Mutating a helical minibinder against a YugN-like protein

The starting design was a 74-residue helical minibinder that sat against strands and loops of a YugN-like family protein from Bacillaceae, mainly through its third and fifth helices.

Target sequence: MVFKDSGLAGTQKTFAELEKVMKKLGFTRWTWDYDHATYDMRFDDLDNKQTYYLRVRANCIQGRLESPRAVLKLEDPIMGRHILHHGMDYDAEIPQKFVQTAEQVIGTLKEQLEVA

Starting binder sequence: SVKEYLREFLGNEADYKEVLKIFRENIGKGYAEVVHKVKKYLLKNAGMTKAQVDSDEFEDLLKELYLEIKEELQ

This is the structural model for those sequences.
Amino acid sequence: MVFKDSGLAGTQKTFAELEKVMKKLGFTRWTWDYDHATYDMRFDDLDNKQTYYLRVRANCIQGRLESPRAVLKLEDPIMGRHILHHGMDYDAEIPQKFVQTAEQVIGTLKEQLEVA
Amino acid sequence: SVKEYLREFLGNEADYKEVLKIFRENIGKGYAEVVHKVKKYLLKNAGMTKAQVDSDEFEDLLKELYLEIKEELQ
């Protein structure tokens, strides 16, 4: 699932600014290399023992990670169901309660990045 | 297991062993350096494309492998 109308795609921030906001909102920087990072927020469906992630990818457009002054450009957030050991099913249905929470988190993230 | 999945994903025993070697030799230099060296090796020697090494599936696999190997070495 892609949040195409998020208003986040194309947002540019330094790594220091982005890391501070993401950590404050409960995202974890999950994977990265010198050229991009992936930030994840975990959602547990205890009733059916499924895990979902809201994922925000940031691409380095100036400098390199993990320099605090590297400039990162965001993509639109995506959400998927965790596949044991190796990735995400982005075609899986997401419980509506998590979609609604993800939309609230995305709105807060956009606001926090605008004042950063 | 994560290592067994990696072996199947790569489909080549020599590449599998080299990826494990890169992890063990470079794990003290930080996550980004390990990932950089693994991707560089696979792009040059394993016939993988940039899209494949940068895919969510492969990066999640590398993170899981990193955490497993880090635990083994403590």

Helix 3 lay along the target stretch from Thr31 to Tyr34. Helix 5 reached target Trp30, His36 and His85 and presented acidic side chains to target Arg55 and Arg57. All structures and binding outcomes here were computed, and none was measured. Each mutant was compared with the parent sequence, meaning the best design up to that point.

1. G28D replaced a glycine in binder helix 2 that had no lasting contact with the target. The mutation was predicted to be advantageous, and Asp28 became part of the parent sequence. The aspartate did not engage the target either, so the contacts left the gain unexplained.

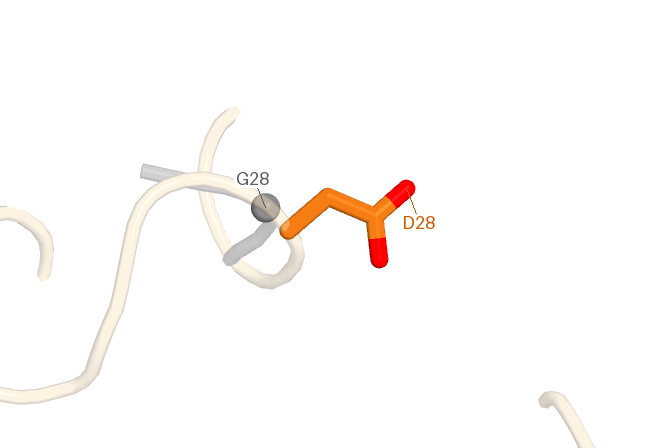
G28D, with no target residue near enough to draw; close-ups show the old side chain in gray, the new one in orange and target residues in blue. Dashes in these pictures mark polar contacts in a single prediction; the discussion ignores those that don't recur across predictions.

2. D54N/L67V changed binder Asp54, which rested on target His36 near the like charge of target Asp33, and Leu67, which grazed target Trp30. The pair was predicted to be severely damaging. Asn54 only brushed those same neighbours, and Val67 lost touch with the target. Looser packing may have outweighed any relief of charge repulsion, though neither mutation could be blamed alone.

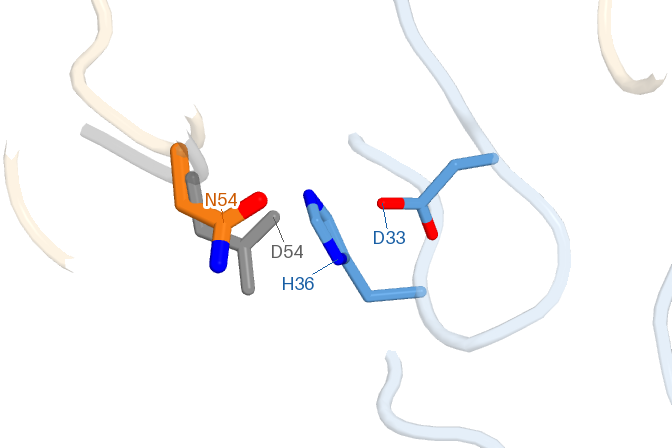
D54N beside target Asp33 and His36.

3. K63L swapped out a helix 5 lysine that hydrogen-bonded to the backbone of target Trp30 and lay against Trp30 and Thr31. The prediction was strongly damaging. Leu63 preserved the packing on both residues, but its side chain could not donate a hydrogen bond. That suggested the lysine's charged tip mattered in addition to its hydrocarbon stem.

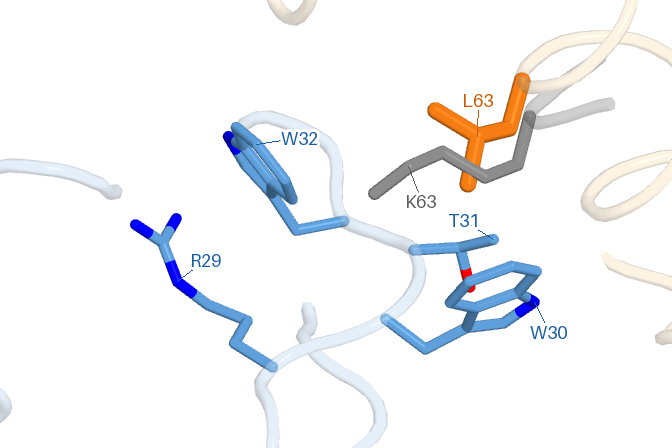
K63L with target Arg29, Trp30, Thr31 and Trp32.

4. D60Y/K63R altered the same lysine along with binder Asp60, which formed a salt bridge with target Arg55 and hydrogen bonds to target Trp30 and the Gly87 backbone. This mutant was predicted to be highly damaging. Tyr60 leaned on Trp30 without any of those polar links, while Arg63 kept the backbone bond but left target Thr31. Losing the carboxylate was a plausible cause, although the arginine may have contributed.

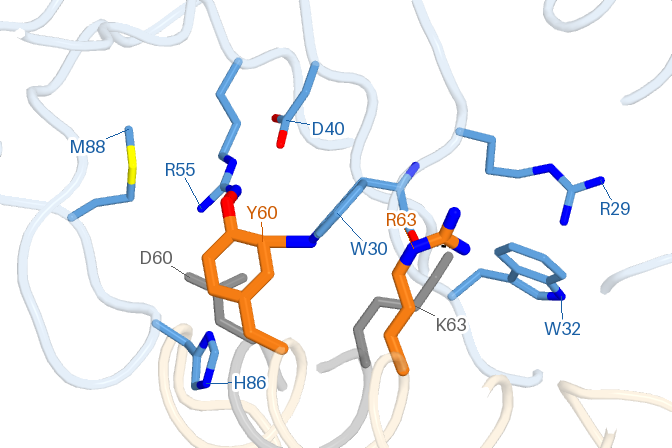
D60Y/K63R among target residues including Trp30, Arg55 and His86.

5. Y31R/H36P/D60E combined a longer acid at binder position 60 with two mutations in helix 3, where Tyr31 had covered target Thr31 and Trp32 and binder His36 had touched target Tyr34. Together they were predicted to be very damaging, and the binder could not be placed reliably. Proline tends to disrupt helices and arginine lacks tyrosine's ring, but there were no dependable contacts against which to check either idea.

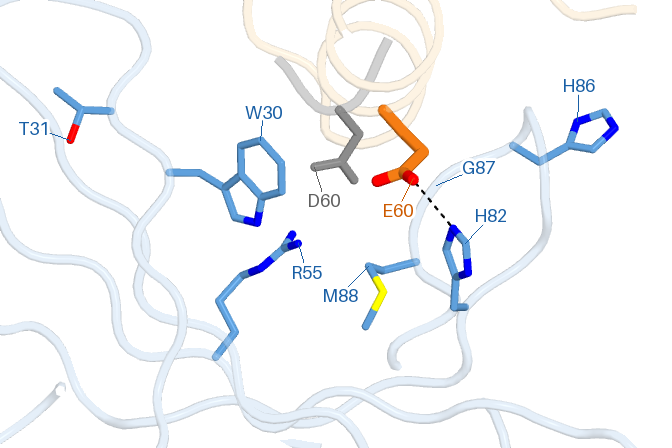
D60E near target Trp30, Arg55, His82 and Gly87.

6. K39R exchanged the helix 3 lysine that formed a salt bridge with target Asp33. It was predicted to be severely damaging despite the conserved charge. Arg39 kept the bridge and added packing on target Trp32 and Asp33, but the binder shifted: its Asp56 lost target Arg55, and its Asp54 left target His36. Accommodating the larger guanidinium group probably cost contacts elsewhere.

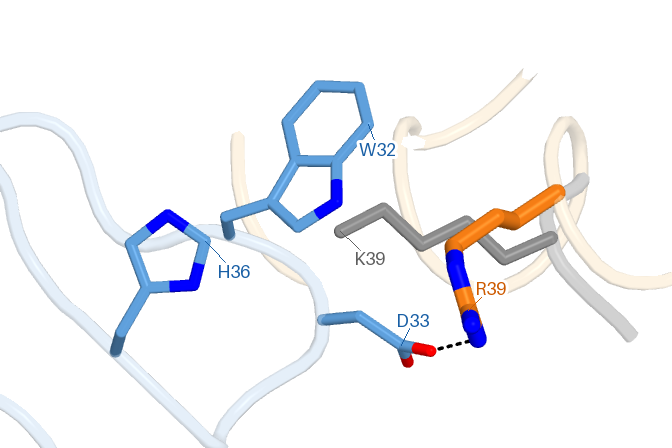
K39R with target Trp32, Asp33 and His36.

7. V35A shortened a helix 3 valine that lightly touched target Trp32 and Asp33. A strongly damaging effect was predicted. Ala35 made no persistent contact, and binder Ala32 came away from target Tyr34, although binder Asp54 gained a backbone hydrogen bond with target Arg57. The valine may have helped seat the helix more than its light contact implied.

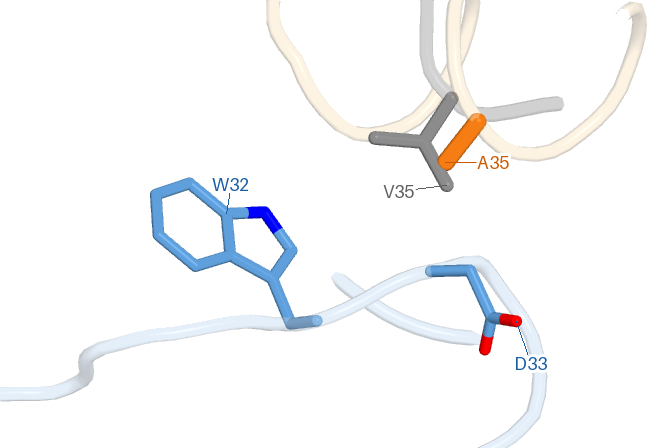
V35A next to target Trp32 and Asp33.

8. Y31L/K63E replaced the binder tyrosine lying on target Thr31 and Trp32 and the lysine bonded to the target Trp30 backbone. The combination was predicted to be highly damaging, with no trustworthy bound arrangement. Glutamate is ill suited to a lysine's hydrogen-bonding role, which fitted the K63L result, but the missing ring could also have mattered.

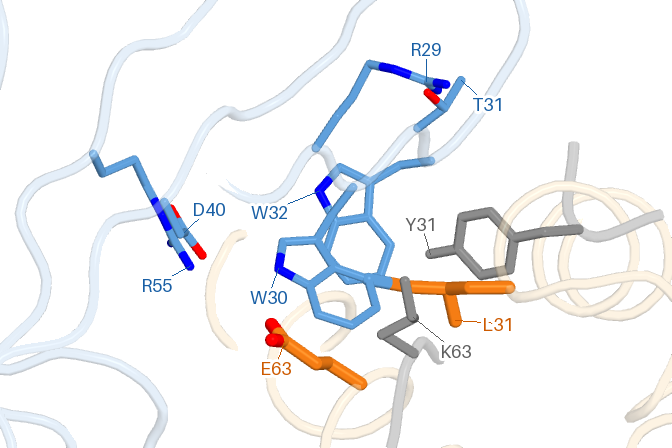
Y31L/K63E around target Arg29 to Trp32, Asp40 and Arg55.

9. D54S changed only the helix 4 aspartate that sat on target His36, close to target Asp33. Serine was predicted to be very damaging. It had no stable target contact, and binder Glu59 lost its packing on target His36 while gaining a hydrogen bond to target Thr31. As with the Asn54 mutant, the fit around that histidine seemed to count for more than the nearby like charge.

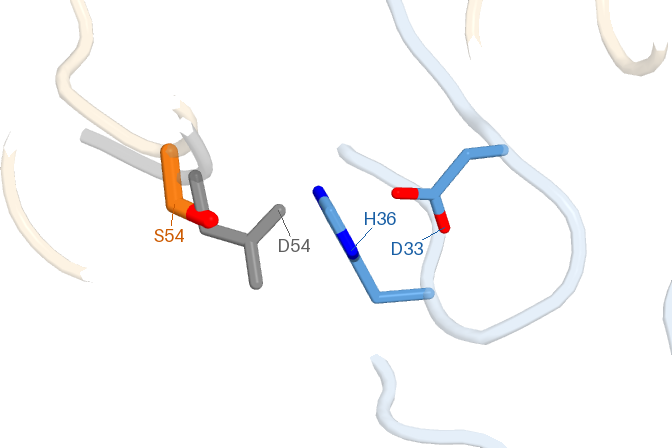
D54S with target Asp33 and His36.

10. A32M/D56P/L61F involved binder Ala32, which touched target Tyr34; Asp56, which paired with target Arg55 and Arg57 and hydrogen-bonded to Tyr90; and Leu61, which skimmed target His86. The set was predicted to be severely damaging. Met32 spread over target Trp32, Asp33, Tyr34 and Glu66, Phe61 grazed target His85, and binder Lys50 gained a salt bridge to target Asp35. Pro56 merely rested on Arg57, so the lost polar links there may have outweighed the additions.

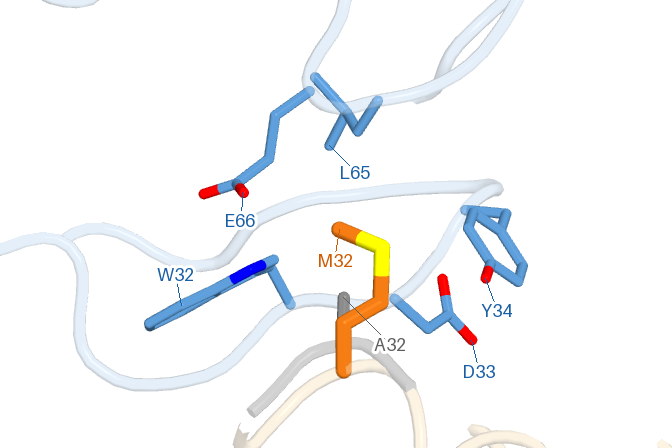
A32M among target Trp32, Asp33, Tyr34, Leu65 and Glu66.

11. E57L/L61M/E64Q changed a strip of helix 5, where Glu57 and Leu61 brushed target His86 and Glu64 lay against target His85 and His86. The predicted result was highly damaging, and no reliable complex emerged. Removing two negative charges might have mattered, but no structural explanation was available.

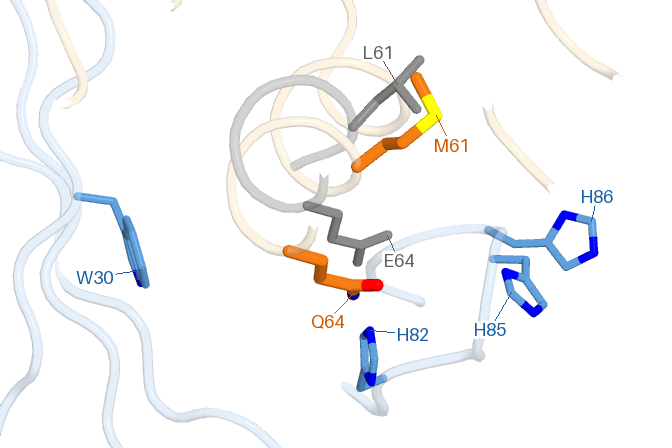
L61M/E64Q near target Trp30, His82, His85 and His86.

12. A51E/E64Y replaced binder Ala51, a helix 4 residue with no regular target partner, and Glu64, which touched target His85 and His86. This pair was predicted to be advantageous, and both mutations joined G28D in the parent sequence. Tyr64 settled against target Trp30, binder Glu57 now packed against target His86, and Glu51 stayed out of contact. Aromatic packing on the tryptophan was the likeliest benefit, though it was not tested separately.

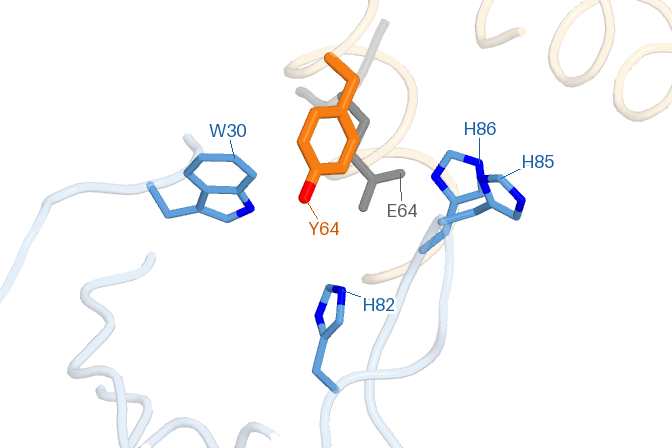
E64Y with target Trp30, His82, His85 and His86.

13. E59Q neutralized a helix 5 glutamate that lay against target Thr31 and His36, hydrogen-bonded to that histidine and sat near target Asp33. The amide was predicted to be strongly damaging. Gln59 retained only the Thr31 packing, and binder Asp54 also lost target His36. The histidine appeared to prefer a carboxylate partner, even with another acid close by.

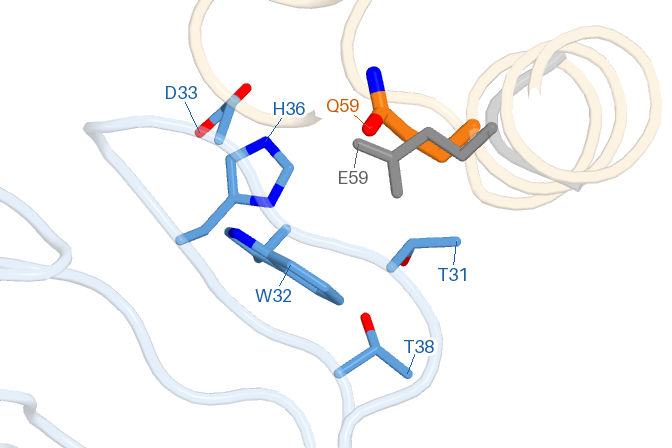
E59Q beside target Thr31, Trp32, Asp33, His36 and Thr38.

14. K3Y/E57Y/D60E changed binder Lys3, which made no lasting target contact from helix 1; Glu57, which touched target His86; and Asp60, which hydrogen-bonded to target Trp30 and the Gly87 backbone. The mutant was predicted to be advantageous, and all three mutations were carried forward. Tyr57 covered target His85 and His86, Glu60 switched to packing and hydrogen bonding with target His82, and Tyr3 remained off the interface. Better engagement of these histidines probably helped, although the credit could not be divided. Glu60 was evidently acceptable here, pointing suspicion at the helix 3 mutations in mutant 5.

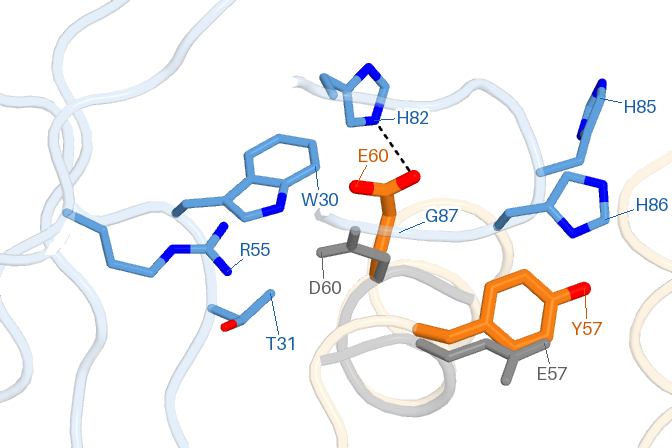
E57Y/D60E among target residues including Trp30, His82, His85 and His86.

15. Y31V/D56E/E59M altered binder Tyr31 on target Thr31 and Trp32, binder Asp56 at target Arg55, Arg57 and Tyr90, and binder Glu59, which now hydrogen-bonded to target Thr31 and His36. The prediction was severely damaging. Glu56 preserved its polar links, but Val31 touched only Trp32, and Met59 packed along Thr31 to Asp33 without hydrogen bonds. Binder Glu60 also lost its bond to target His82. The loss at position 59 echoed E59Q and was a likely contributor.

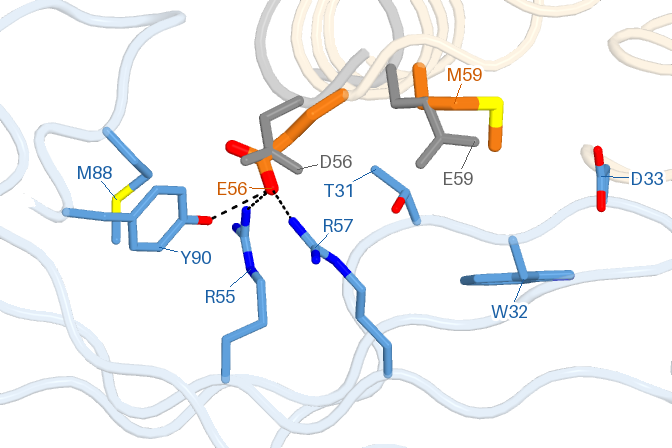
D56E/E59M with target residues including Thr31, Asp33, Arg55, Arg57 and Tyr90.

16. Y31F/A32M/D54T replaced binder Tyr31, which touched target Thr31 and Trp32, Ala32 on target Tyr34, and Asp54 on target His36. These mutations were predicted to be very damaging, leaving the binder's placement uncertain. D54S made position 54 a reasonable suspect, but the cost of losing the tyrosine hydroxyl or adding methionine remained unknown.

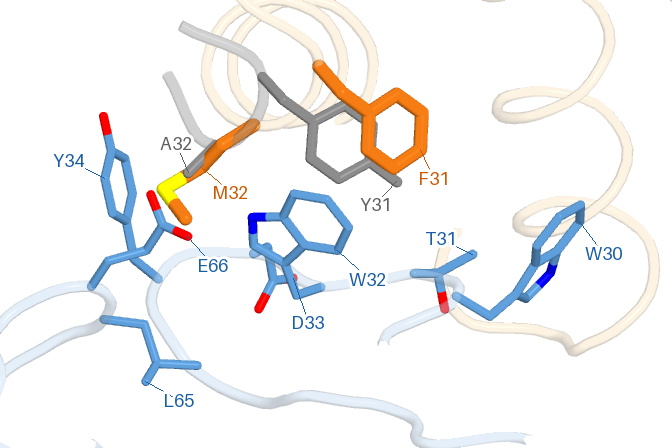
Y31F/A32M near target Trp30 to Tyr34, Leu65 and Glu66.

17. Y31G/H36F/Y57F changed three binder rings: Tyr31 against target Thr31 and Trp32, His36 against target Tyr34, and Tyr57 against target His85 and His86. A highly damaging outcome was predicted, and no convincing docked structure resulted. Glycine removes side-chain packing and tends to loosen helices, so it may have been responsible, though the phenylalanines could not be cleared.

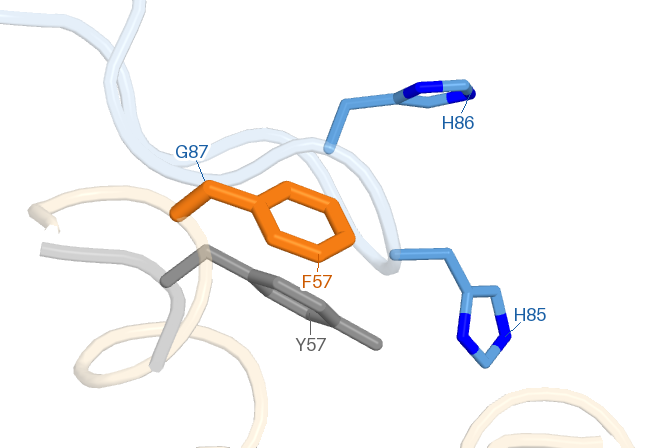
Y57F beside target His85, His86 and Gly87.

18. V35Y enlarged the helix 3 valine that skimmed target Trp32 and Asp33. Tyrosine was predicted to be strongly damaging, even though both it and binder Ala32 now packed against Asp33. Those contacts did not explain the loss. Since alanine had also fared badly, the position seemed to need something close to valine's size and shape.

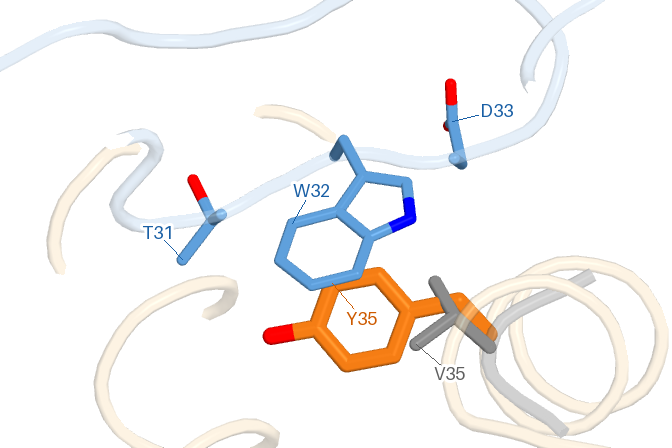
V35Y with target Thr31, Trp32 and Asp33.

19. E33T/E60R/K63V replaced binder residues that hydrogen-bonded to target Tyr34, His82 and the Trp30 backbone, respectively. The mutant was predicted to be severely damaging and could not be positioned with confidence. Valine could not supply the lysine's hydrogen bond, and arginine reversed the charge at position 60, so several polar links may have failed together.

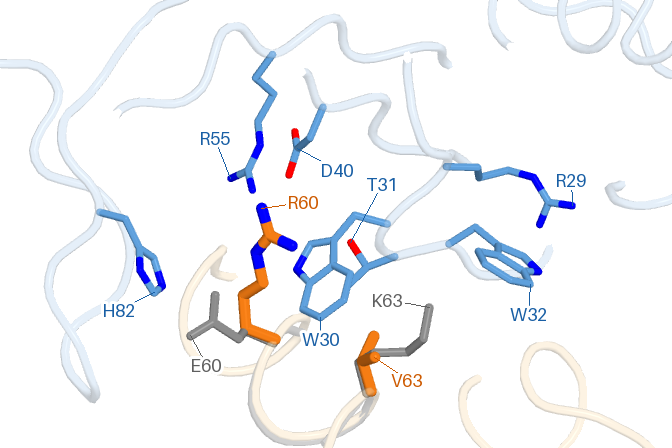
E60R/K63V laid onto the parent's pose, with target residues including Trp30, Arg55 and His82.

The best design was mutant 14, which carried K3Y/G28D/A51E/E57Y/D60E/E64Y. Relative to the start, this set was predicted to be strongly advantageous, and its interface was modelled with confidence.

Final binder sequence: SVYEYLREFLGNEADYKEVLKIFRENIDKGYAEVVHKVKKYLLKNAGMTKEQVDSDYFEELLKYLYLEIKEELQ

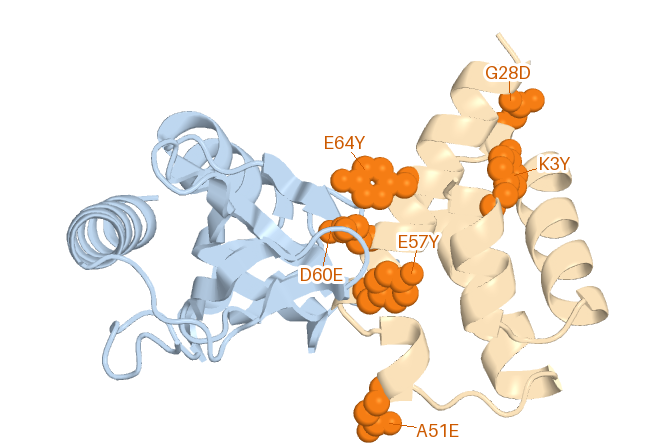
The whole final complex, with the target in pale blue, the binder in pale orange and side chains that differ from the start as orange spheres.

The predictions favored a binder with precisely placed polar groups along helix 5. These were an acid at position 56 for target Arg55, Arg57 and Tyr90, Glu59 for target Thr31 and His36, Glu60 for target His82, and Lys63 for the target Trp30 backbone. They also favored tyrosines at binder positions 57 and 64, covering target His85 and His86 and target Trp30 respectively, although these and Glu60 arrived alongside other mutations.

On helix 3, the favored arrangement kept Tyr31 against target Thr31 and Trp32, with binder Ala32, Glu33 and His36 around target Tyr34. Single mutations gave the clearest evidence of what to preserve: the medium-sized Val35, Lys39 paired with target Asp33, Asp54 and Glu59 beside target His36, and Lys63. The predictions argued against neutralizing those two acids merely because target Asp33 was near, trading hydrogen-bonding side chains for hydrophobic ones, resizing position 35, or treating arginine as interchangeable with lysine at position 39. Every mutant that introduced proline or replaced Tyr31 was also predicted to be strongly damaging, though always in combination with other changes.